Target, a CMP/dCMP-type deaminase domain-containing protein from Mesangiospermae: MEEVNVVQTKNGTVSVASAFAGHKEAIQQRDHKFLRIAVEEAYKGVDCEDGGPFGAIIVCNDEIVARCHNMVLRNTDPTAHAEVTVIRKACEKLNQIELSDCEIYASCEPCPMCFGAIHLSRVKVGNALLFLRFSIYLYLLLMLKEFH

Starting design, a 94-residue minibinder: GKKMTADELIDRARELIREEAEERGVDGIVPSPDFLRASINFGAAYFKDPVKALEQMPSFYAGVPDAPEVMEQMRTNPKVVEAYDRALDRLAAE

Here is the predicted structure of the unmutated complex.
Amino acid sequence: MEEVNVVQTKNGTVSVASAFAGHKEAIQQRDHKFLRIAVEEAYKGVDCEDGGPFGAIIVCNDEIVARCHNMVLRNTDPTAHAEVTVIRKACEKLNQIELSDCEIYASCEPCPMCFGAIHLSRVKVGNALLFLRFSIYLYLLLMLKEFH
Amino acid sequence: GKKMTADELIDRARELIREEAEERGVDGIVPSPDFLRASINFGAAYFKDPVKALEQMPSFYAGVPDAPEVMEQMRTNPKVVEAYDRALDRLAAE
Repeated sequence: MEEVNVVQTKNGTVSVASAFAGHKEAIQQRDHKFLRIAVEEAYKGVDCEDGGPFGAIIVCNDEIVARCHNMVLRNTDPTAHAEVTVIRKACEKLNQIELSDCEIYASCEPCPMCFGAIHLSRVKVGNALLFLRFSIYLYLLLMLKEFH
Repeated sequence: GKKMTADELIDRARELIREEAEERGVDGIVPSPDFLRASINFGAAYFKDPVKALEQMPSFYAGVPDAPEVMEQMRTNPKVVEAYDRALDRLAAE
């Protein structure tokens, strides 16, 4: 509570409530920023003809350490999904086999293979991906229950 | 499978989430019906146009009072995510 109580500005003091609202806004903007970058990678991969429209990034300490898209066509490798590729790149860059202090953001819900890679590497799934998975799952359940 | 309206699905999902949340000690974090309705709409938009839906994600939750708290809890509390996922798995089995 003491850390963000009053901020002095050119035009005067900012209230604690205003500072708190700005902090929440900054957190939401961070998650959307990283998700947008993952989506941009998806478009880049299609434009380059590297693979399908799937992108992913890995973030450690608020910095992007790896970014990539689906490389299935470029690598002639059916397992070269964006998530697997970006995990490999992050591990190589950091010289580590565990990414427990990192988060992954992806443009689409990971398939079972990609979730396996996420589990083995210990990378945390970013809020946008978890939330997207929840929303997609709920929608699909509605479609199934409405149509038998 | 039994045919369900969106409202019936939302009510059933909330019942299952309450049960799973109580078991895990996080029973104060049951999403509102408006939150789940917004989530359904976001999911539907994603299937139509994934890029546009992601860009517009905040607008789906504008005016949903509990959205900031639910999203924050999903971000910071693995037991909340587990409760939600388990509840949807149970709903799917019905």

The site was mostly helical. Target residues N127 to E146 offered a largely hydrophobic surface, including F131, F134, L138 and L142, and the binder laid its second helix along it, supported by its other helices. Nearby, a more polar target stretch ran from K24 to Y43, where the binder's third helix met L35, V39 and Y43. All structures and binding outcomes described here were computed rather than measured.

The first variant was L36→Y, in the binder's second helix, where the leucine lay against target F134 and L138. With this mutation engineered in, the target was predicted to find the binder a looser partner, and the starting design remained the running best. No reliable pose emerged, but tyrosine may have been too bulky and polar for this hydrophobic spot.

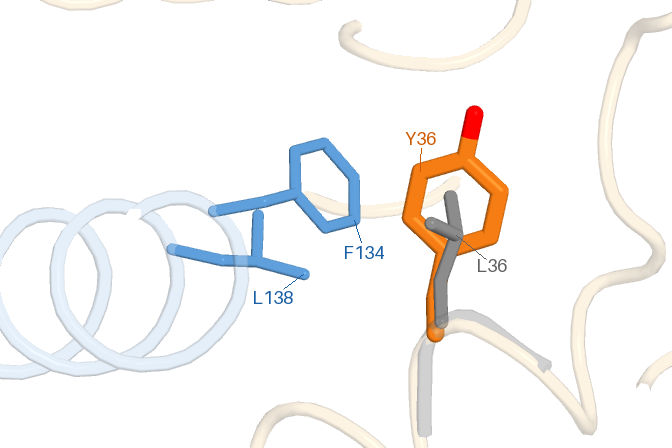
L36→Y overlaid on the earlier pose, with the old side chain gray, the new one orange, and target F134 and L138 blue. The close-ups each come from a single predicted structure, whose polar contacts are dashed; only those that persist from model to model count as bonds in the text.

V51→I lengthened a valine in the binder's third helix that touched target V39 and Y43. There was reason to expect binding to be neither stronger nor weaker, and the mutation was not kept. The isoleucine touched target R36 instead, while binder E72 gained a salt bridge to target K24. The gains and losses may have cancelled out.

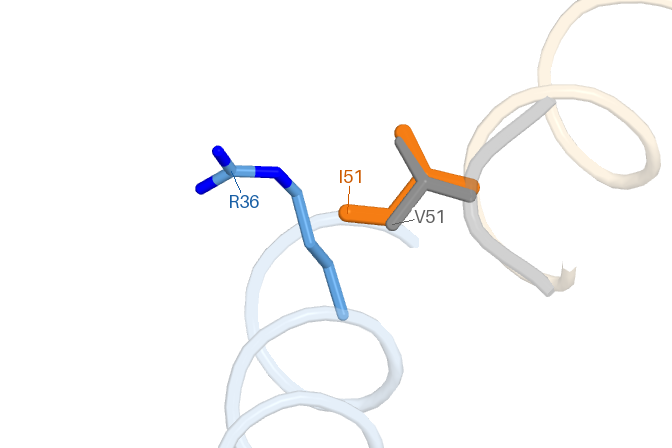
V51→I beside target R36, with the old binder laid onto the new pose.

L88→R put a charge in the binder's fifth helix, where leucine had rested on target F134, Y137 and L141. For this variant, predicted affinity fell relative to the running best, so the leucine stayed. The complex could not be modelled with confidence. A likely cost was burying arginine among aromatic and aliphatic side chains.

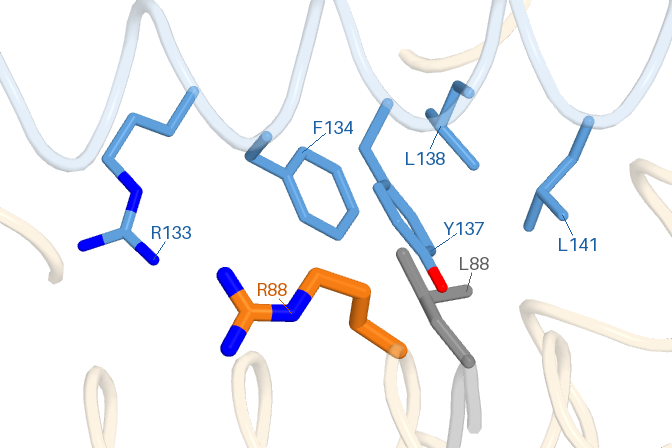
L88→R with target R133, F134, Y137, L138 and L141.

One turn along, L91→K replaced a binder leucine that touched target L141 and hydrogen-bonded through its backbone to target K145. The computed effect on binding was negative, and the mutation was dropped. The new contacts were uncertain, though lysine would plausibly cover target L141 less well and be repelled by K145 beside it.

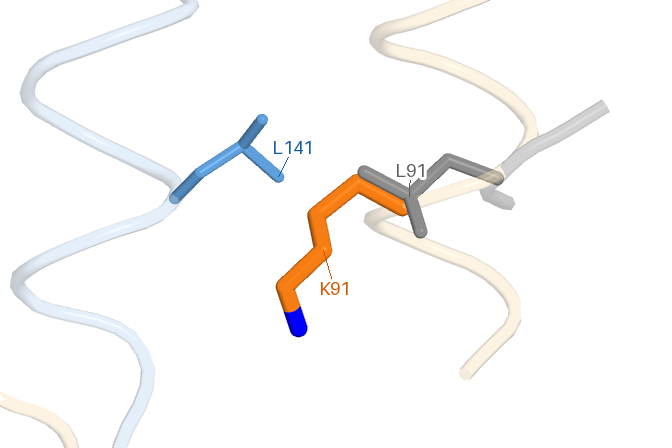
L91→K next to target L141.

S39→D changed a small residue in the binder's second helix that sat against target S135. The mutation was predicted to compromise affinity and was set aside. It yielded no dependable structure. With hydrophobic residues surrounding the target serine, a carboxylate probably had too little room and too little access to water.

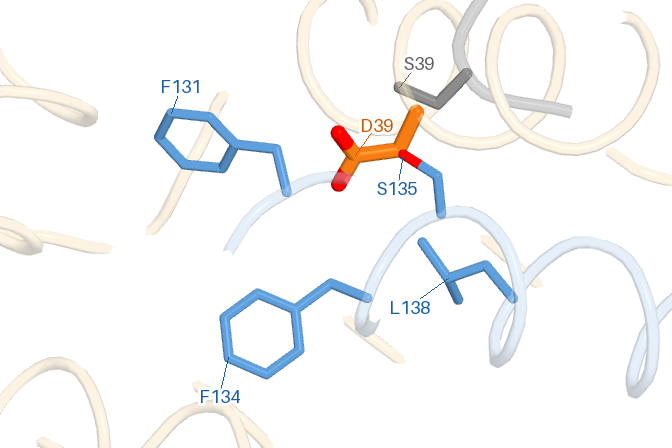
S39→D with target F131, F134, S135 and L138.

V51→L + M57→E + M71→Y altered the binder's third and fourth helices. The valine had touched target V39 and Y43, and both methionines had touched target F131. Of the two, the running best and this variant, the better predicted binder was the variant, by a wide margin, and it became the running best.

Binder L51 spanned target R36, V39, E40 and Y43. Binder E57 hydrogen-bonded to target Q28 and leaned on H32. Binder Y71 retained the contact with target F131, reached Q28 and N127, and hydrogen-bonded to D31, to the backbone of A128 and, through its own backbone, to N127. Elsewhere, binder L54 reached target R36, binder E69 formed a salt bridge with target K24, and binder M74 traded target F134 for L130. Fuller engagement of the target's polar stretch probably helped, but no single mutation could be given the credit.

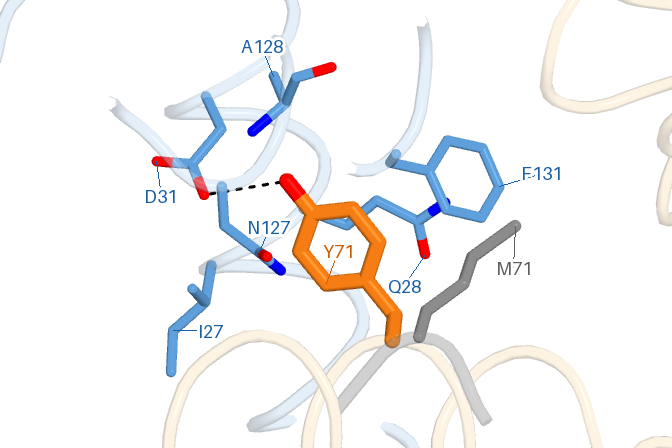
M71→Y with target I27, Q28, D31, N127, A128 and F131.

F47→W enlarged a ring in the binder's second helix that lay on target Y139 and L140. The target was expected to find this binder an essentially unchanged partner, so the phenylalanine stayed. Tryptophan held those contacts and added target I136, and binder L9 reached target L141. Extra contact alone apparently brought no benefit.

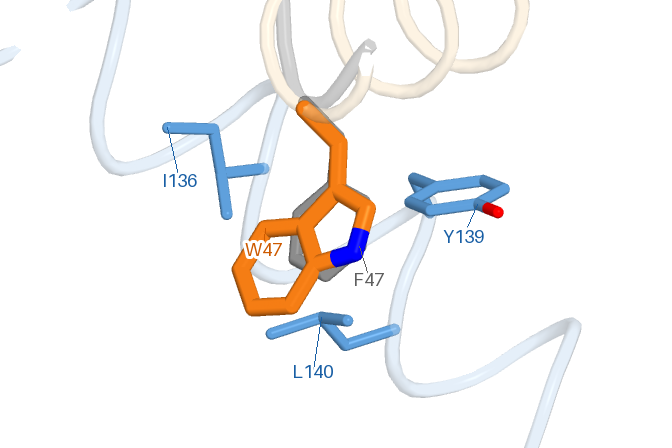
F47→W against target I136, Y139 and L140.

F42→S removed a ring from the same binder helix, one that had nestled against target F131 and L132. There was reason to expect much weaker binding, and the variant was discarded. Its placement on the target was unresolved. Serine presumably left a hole where the phenylalanine had shielded hydrophobic surface.

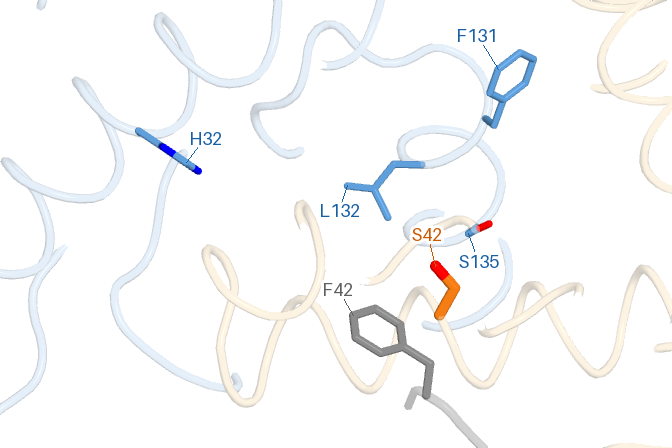
F42→S with target H32, F131, L132 and S135.

The next variant was F42→I + Y61→F + A92→M. Binder F42 had contacted target F131 and L132, binder Y61 had contacted target F131, and binder A92 had only grazed target Y137, L141 and K145. Predicted affinity fell steeply relative to the running best, which was retained. No trustworthy pose was obtained. Losing the ring at position 42 was a plausible cause, given the serine result, but the other mutations could have contributed.

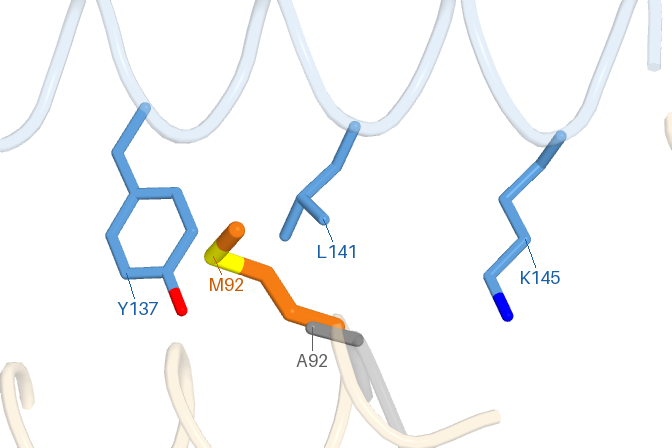
A92→M overlaid on the earlier pose, near target Y137, L141 and K145.

S39→N + L51→V + Y71→L changed the binder serine facing target S135, the leucine lying along target R36 to Y43, and the tyrosine linking target D31 with N127 and A128. The modelled effect on binding was strongly negative, and none of the mutations was kept. The new interface could not be defined. Leucine cannot make the hydrogen bonds of a tyrosine hydroxyl, but crowding at binder position 39 or shorter reach at 51 may also have mattered.

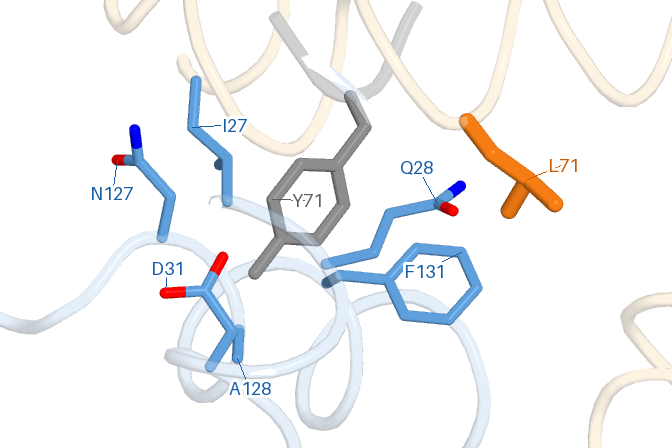
Y71→L with target I27, Q28, D31, N127, A128 and F131.

In S39→H + P50→I + E55→W, the binder's serine had touched target S135, its proline had touched target V39, and its glutamate had formed a salt bridge with target R36. Together the mutations were predicted to compromise affinity severely, and the running best stood. Without a credible pose, the cause stayed open: histidine may have clashed, and tryptophan could not replace the charge pair.

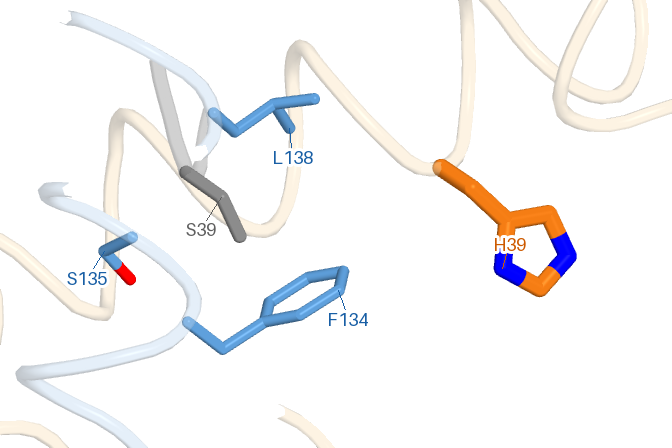
S39→H overlaid on the earlier pose, with target F134, S135 and L138.

L9→R + F42→L + E94→K spanned the length of the binder. Its L9 had rested on target L142, its F42 on target F131 and L132, and its terminal E94 had just brushed target K145. Between this variant and the running best, the better predicted binder was by far the running best. The binding geometry was uncertain. A charge beside target L142 and the missing ring at binder position 42 were both reasonable suspects.

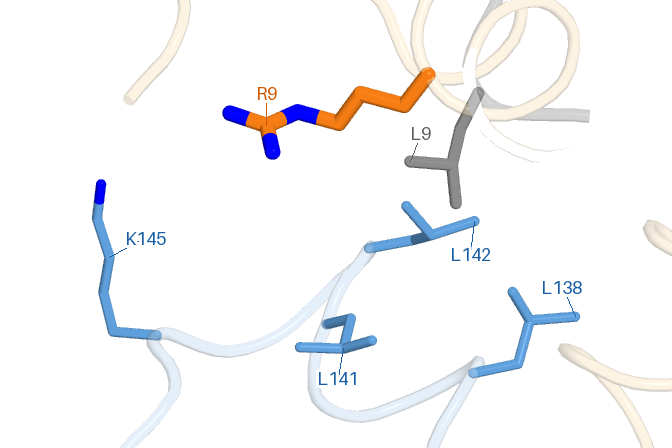
L9→R with target L138, L141, L142 and K145.

L51→G took away the binder side chain that covered target R36, V39, E40 and Y43. With glycine engineered in, the target was predicted to find the binder a much looser partner, so leucine was retained. No convincing complex emerged. Glycine probably both emptied this patch and destabilized the binder's third helix.

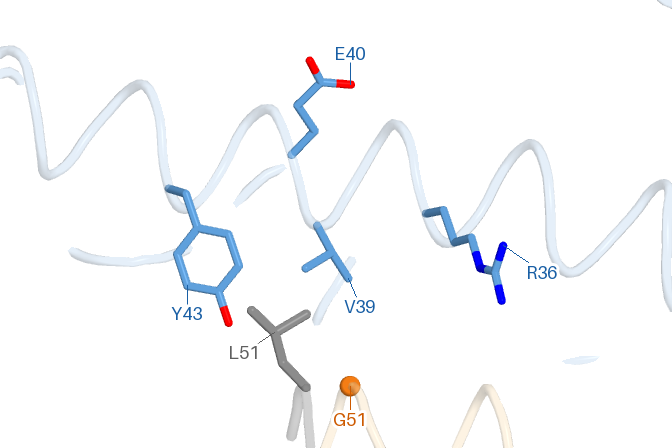
L51→G facing target R36, V39, E40 and Y43.

L51→F placed an aromatic ring at the same binder position, over the same target residues. There was reason to expect weaker binding, and leucine again stayed. Phenylalanine preserved the local contacts, and binder F47 gained target I136. However, binder P50 lost target V39, and binder Y71 lost its hydrogen bonds to target N127 and A128. The larger ring may have nudged the binder enough to disturb distant contacts.

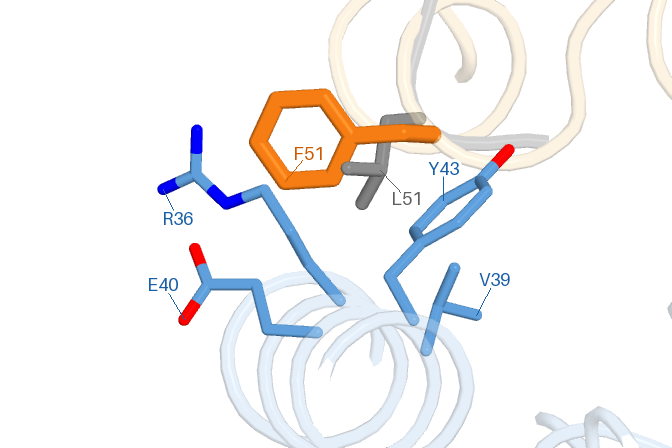
L51→F facing target R36, V39, E40 and Y43.

D49→N + P68→R + V81→M involved the rim of the interface. Binder D49, in a loop, had skimmed target Y43, binder P68 had touched target K24, and binder V81 had made only slight contact with target L130 and R133. For this variant, computed affinity fell, leaving the running best in place.

Binder N49 had no stable partner, while R68 met target F20 and M81 met target L130. Binder L9 and M74 gained target L141 and F134, respectively. Against that, binder E69 lost its salt bridge to target K24, and binder Y71 lost its hold on target N127. Those losses may have outweighed the added packing.

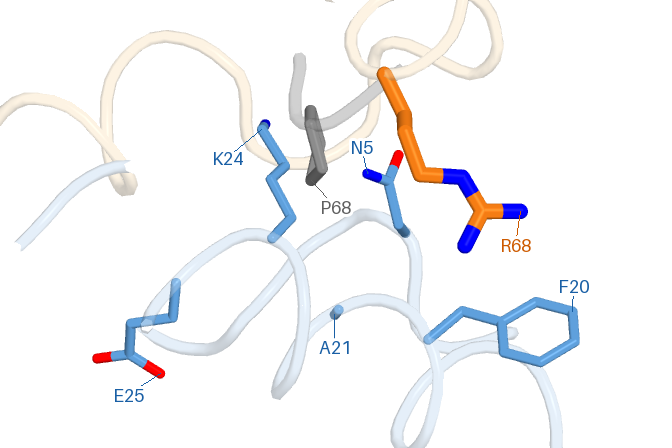
P68→R with target N5, F20, A21, K24 and E25.

E55→D shortened an acidic side chain in the binder's third helix that lay against target R36 and formed a salt bridge with it. The predicted effect on binding was positive, and the variant became the running best. Aspartate kept the salt bridge without the packing, and binder L9 picked up target L141, as it had in variants that did not improve. The shorter side chain may have given up less flexibility in pairing with the arginine.

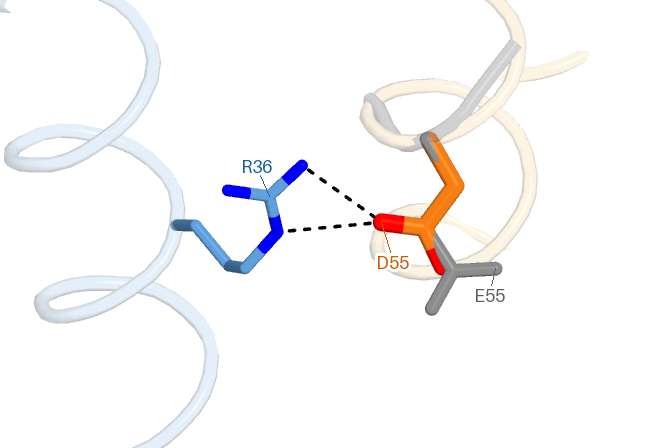
E55→D beside target R36.

F47→M exchanged the binder ring on target Y139 and L140 for a flexible hydrophobic chain. The mutation was predicted to boost affinity and was carried forward. Methionine touched target I136 and Y139 and let go of L140. Tryptophan had also reached target I136 without benefit, so the contacts alone did not explain the gain. Methionine may simply have fitted the surface with less strain.

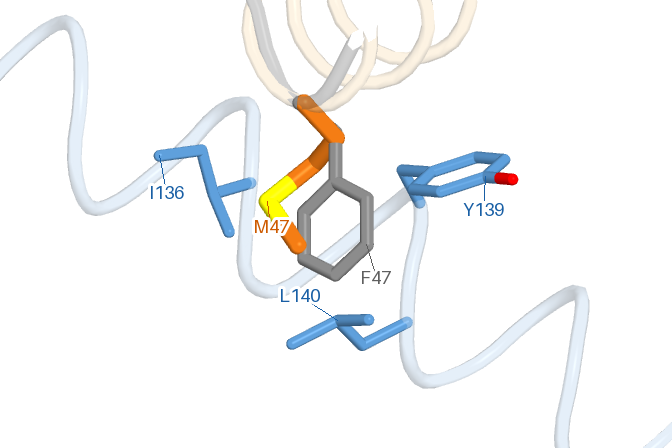
F47→M against target I136, Y139 and L140.

The best design overall carried F47→M + V51→L + E55→D + M57→E + M71→Y. It was predicted to bind far better than the starting design, and its interface was modelled with confidence.

Final design: GKKMTADELIDRARELIREEAEERGVDGIVPSPDFLRASINFGAAYMKDPLKALDQEPSFYAGVPDAPEVYEQMRTNPKVVEAYDRALDRLAAE

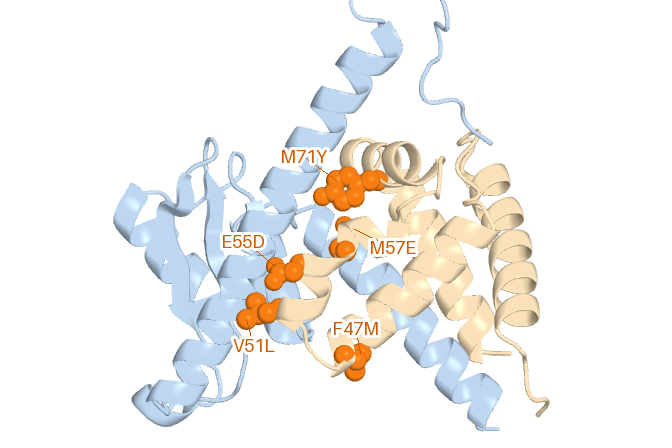
The final complex, with the target pale blue, the binder pale orange, and side chains that differ from the start as orange spheres.

The predictions favored a binder that kept the target's hydrophobic helix covered. That meant leucine at binder positions 36, 88 and 91, facing target F134, L138 and L141, and phenylalanine at 42 against target L132. A small serine suited binder position 39, opposite target S135, and methionine suited 47 better than either aromatic residue did.

On the target's more polar stretch, the predictions favored a medium-sized aliphatic residue, leucine, at binder position 51, and a short acid at 55 paired with target R36. Binder E57 near target Q28 and binder Y71 between target D31 and A128 added hydrogen bonds, although their benefit was seen only together with L51. The changes to avoid were positive charge at binder positions 88 and 91, tyrosine at 36, aspartate at 39, serine at 42, and glycine or phenylalanine at 51. Other replacements of binder S39 and F42 also fared poorly in the predictions, but were tried only in combinations.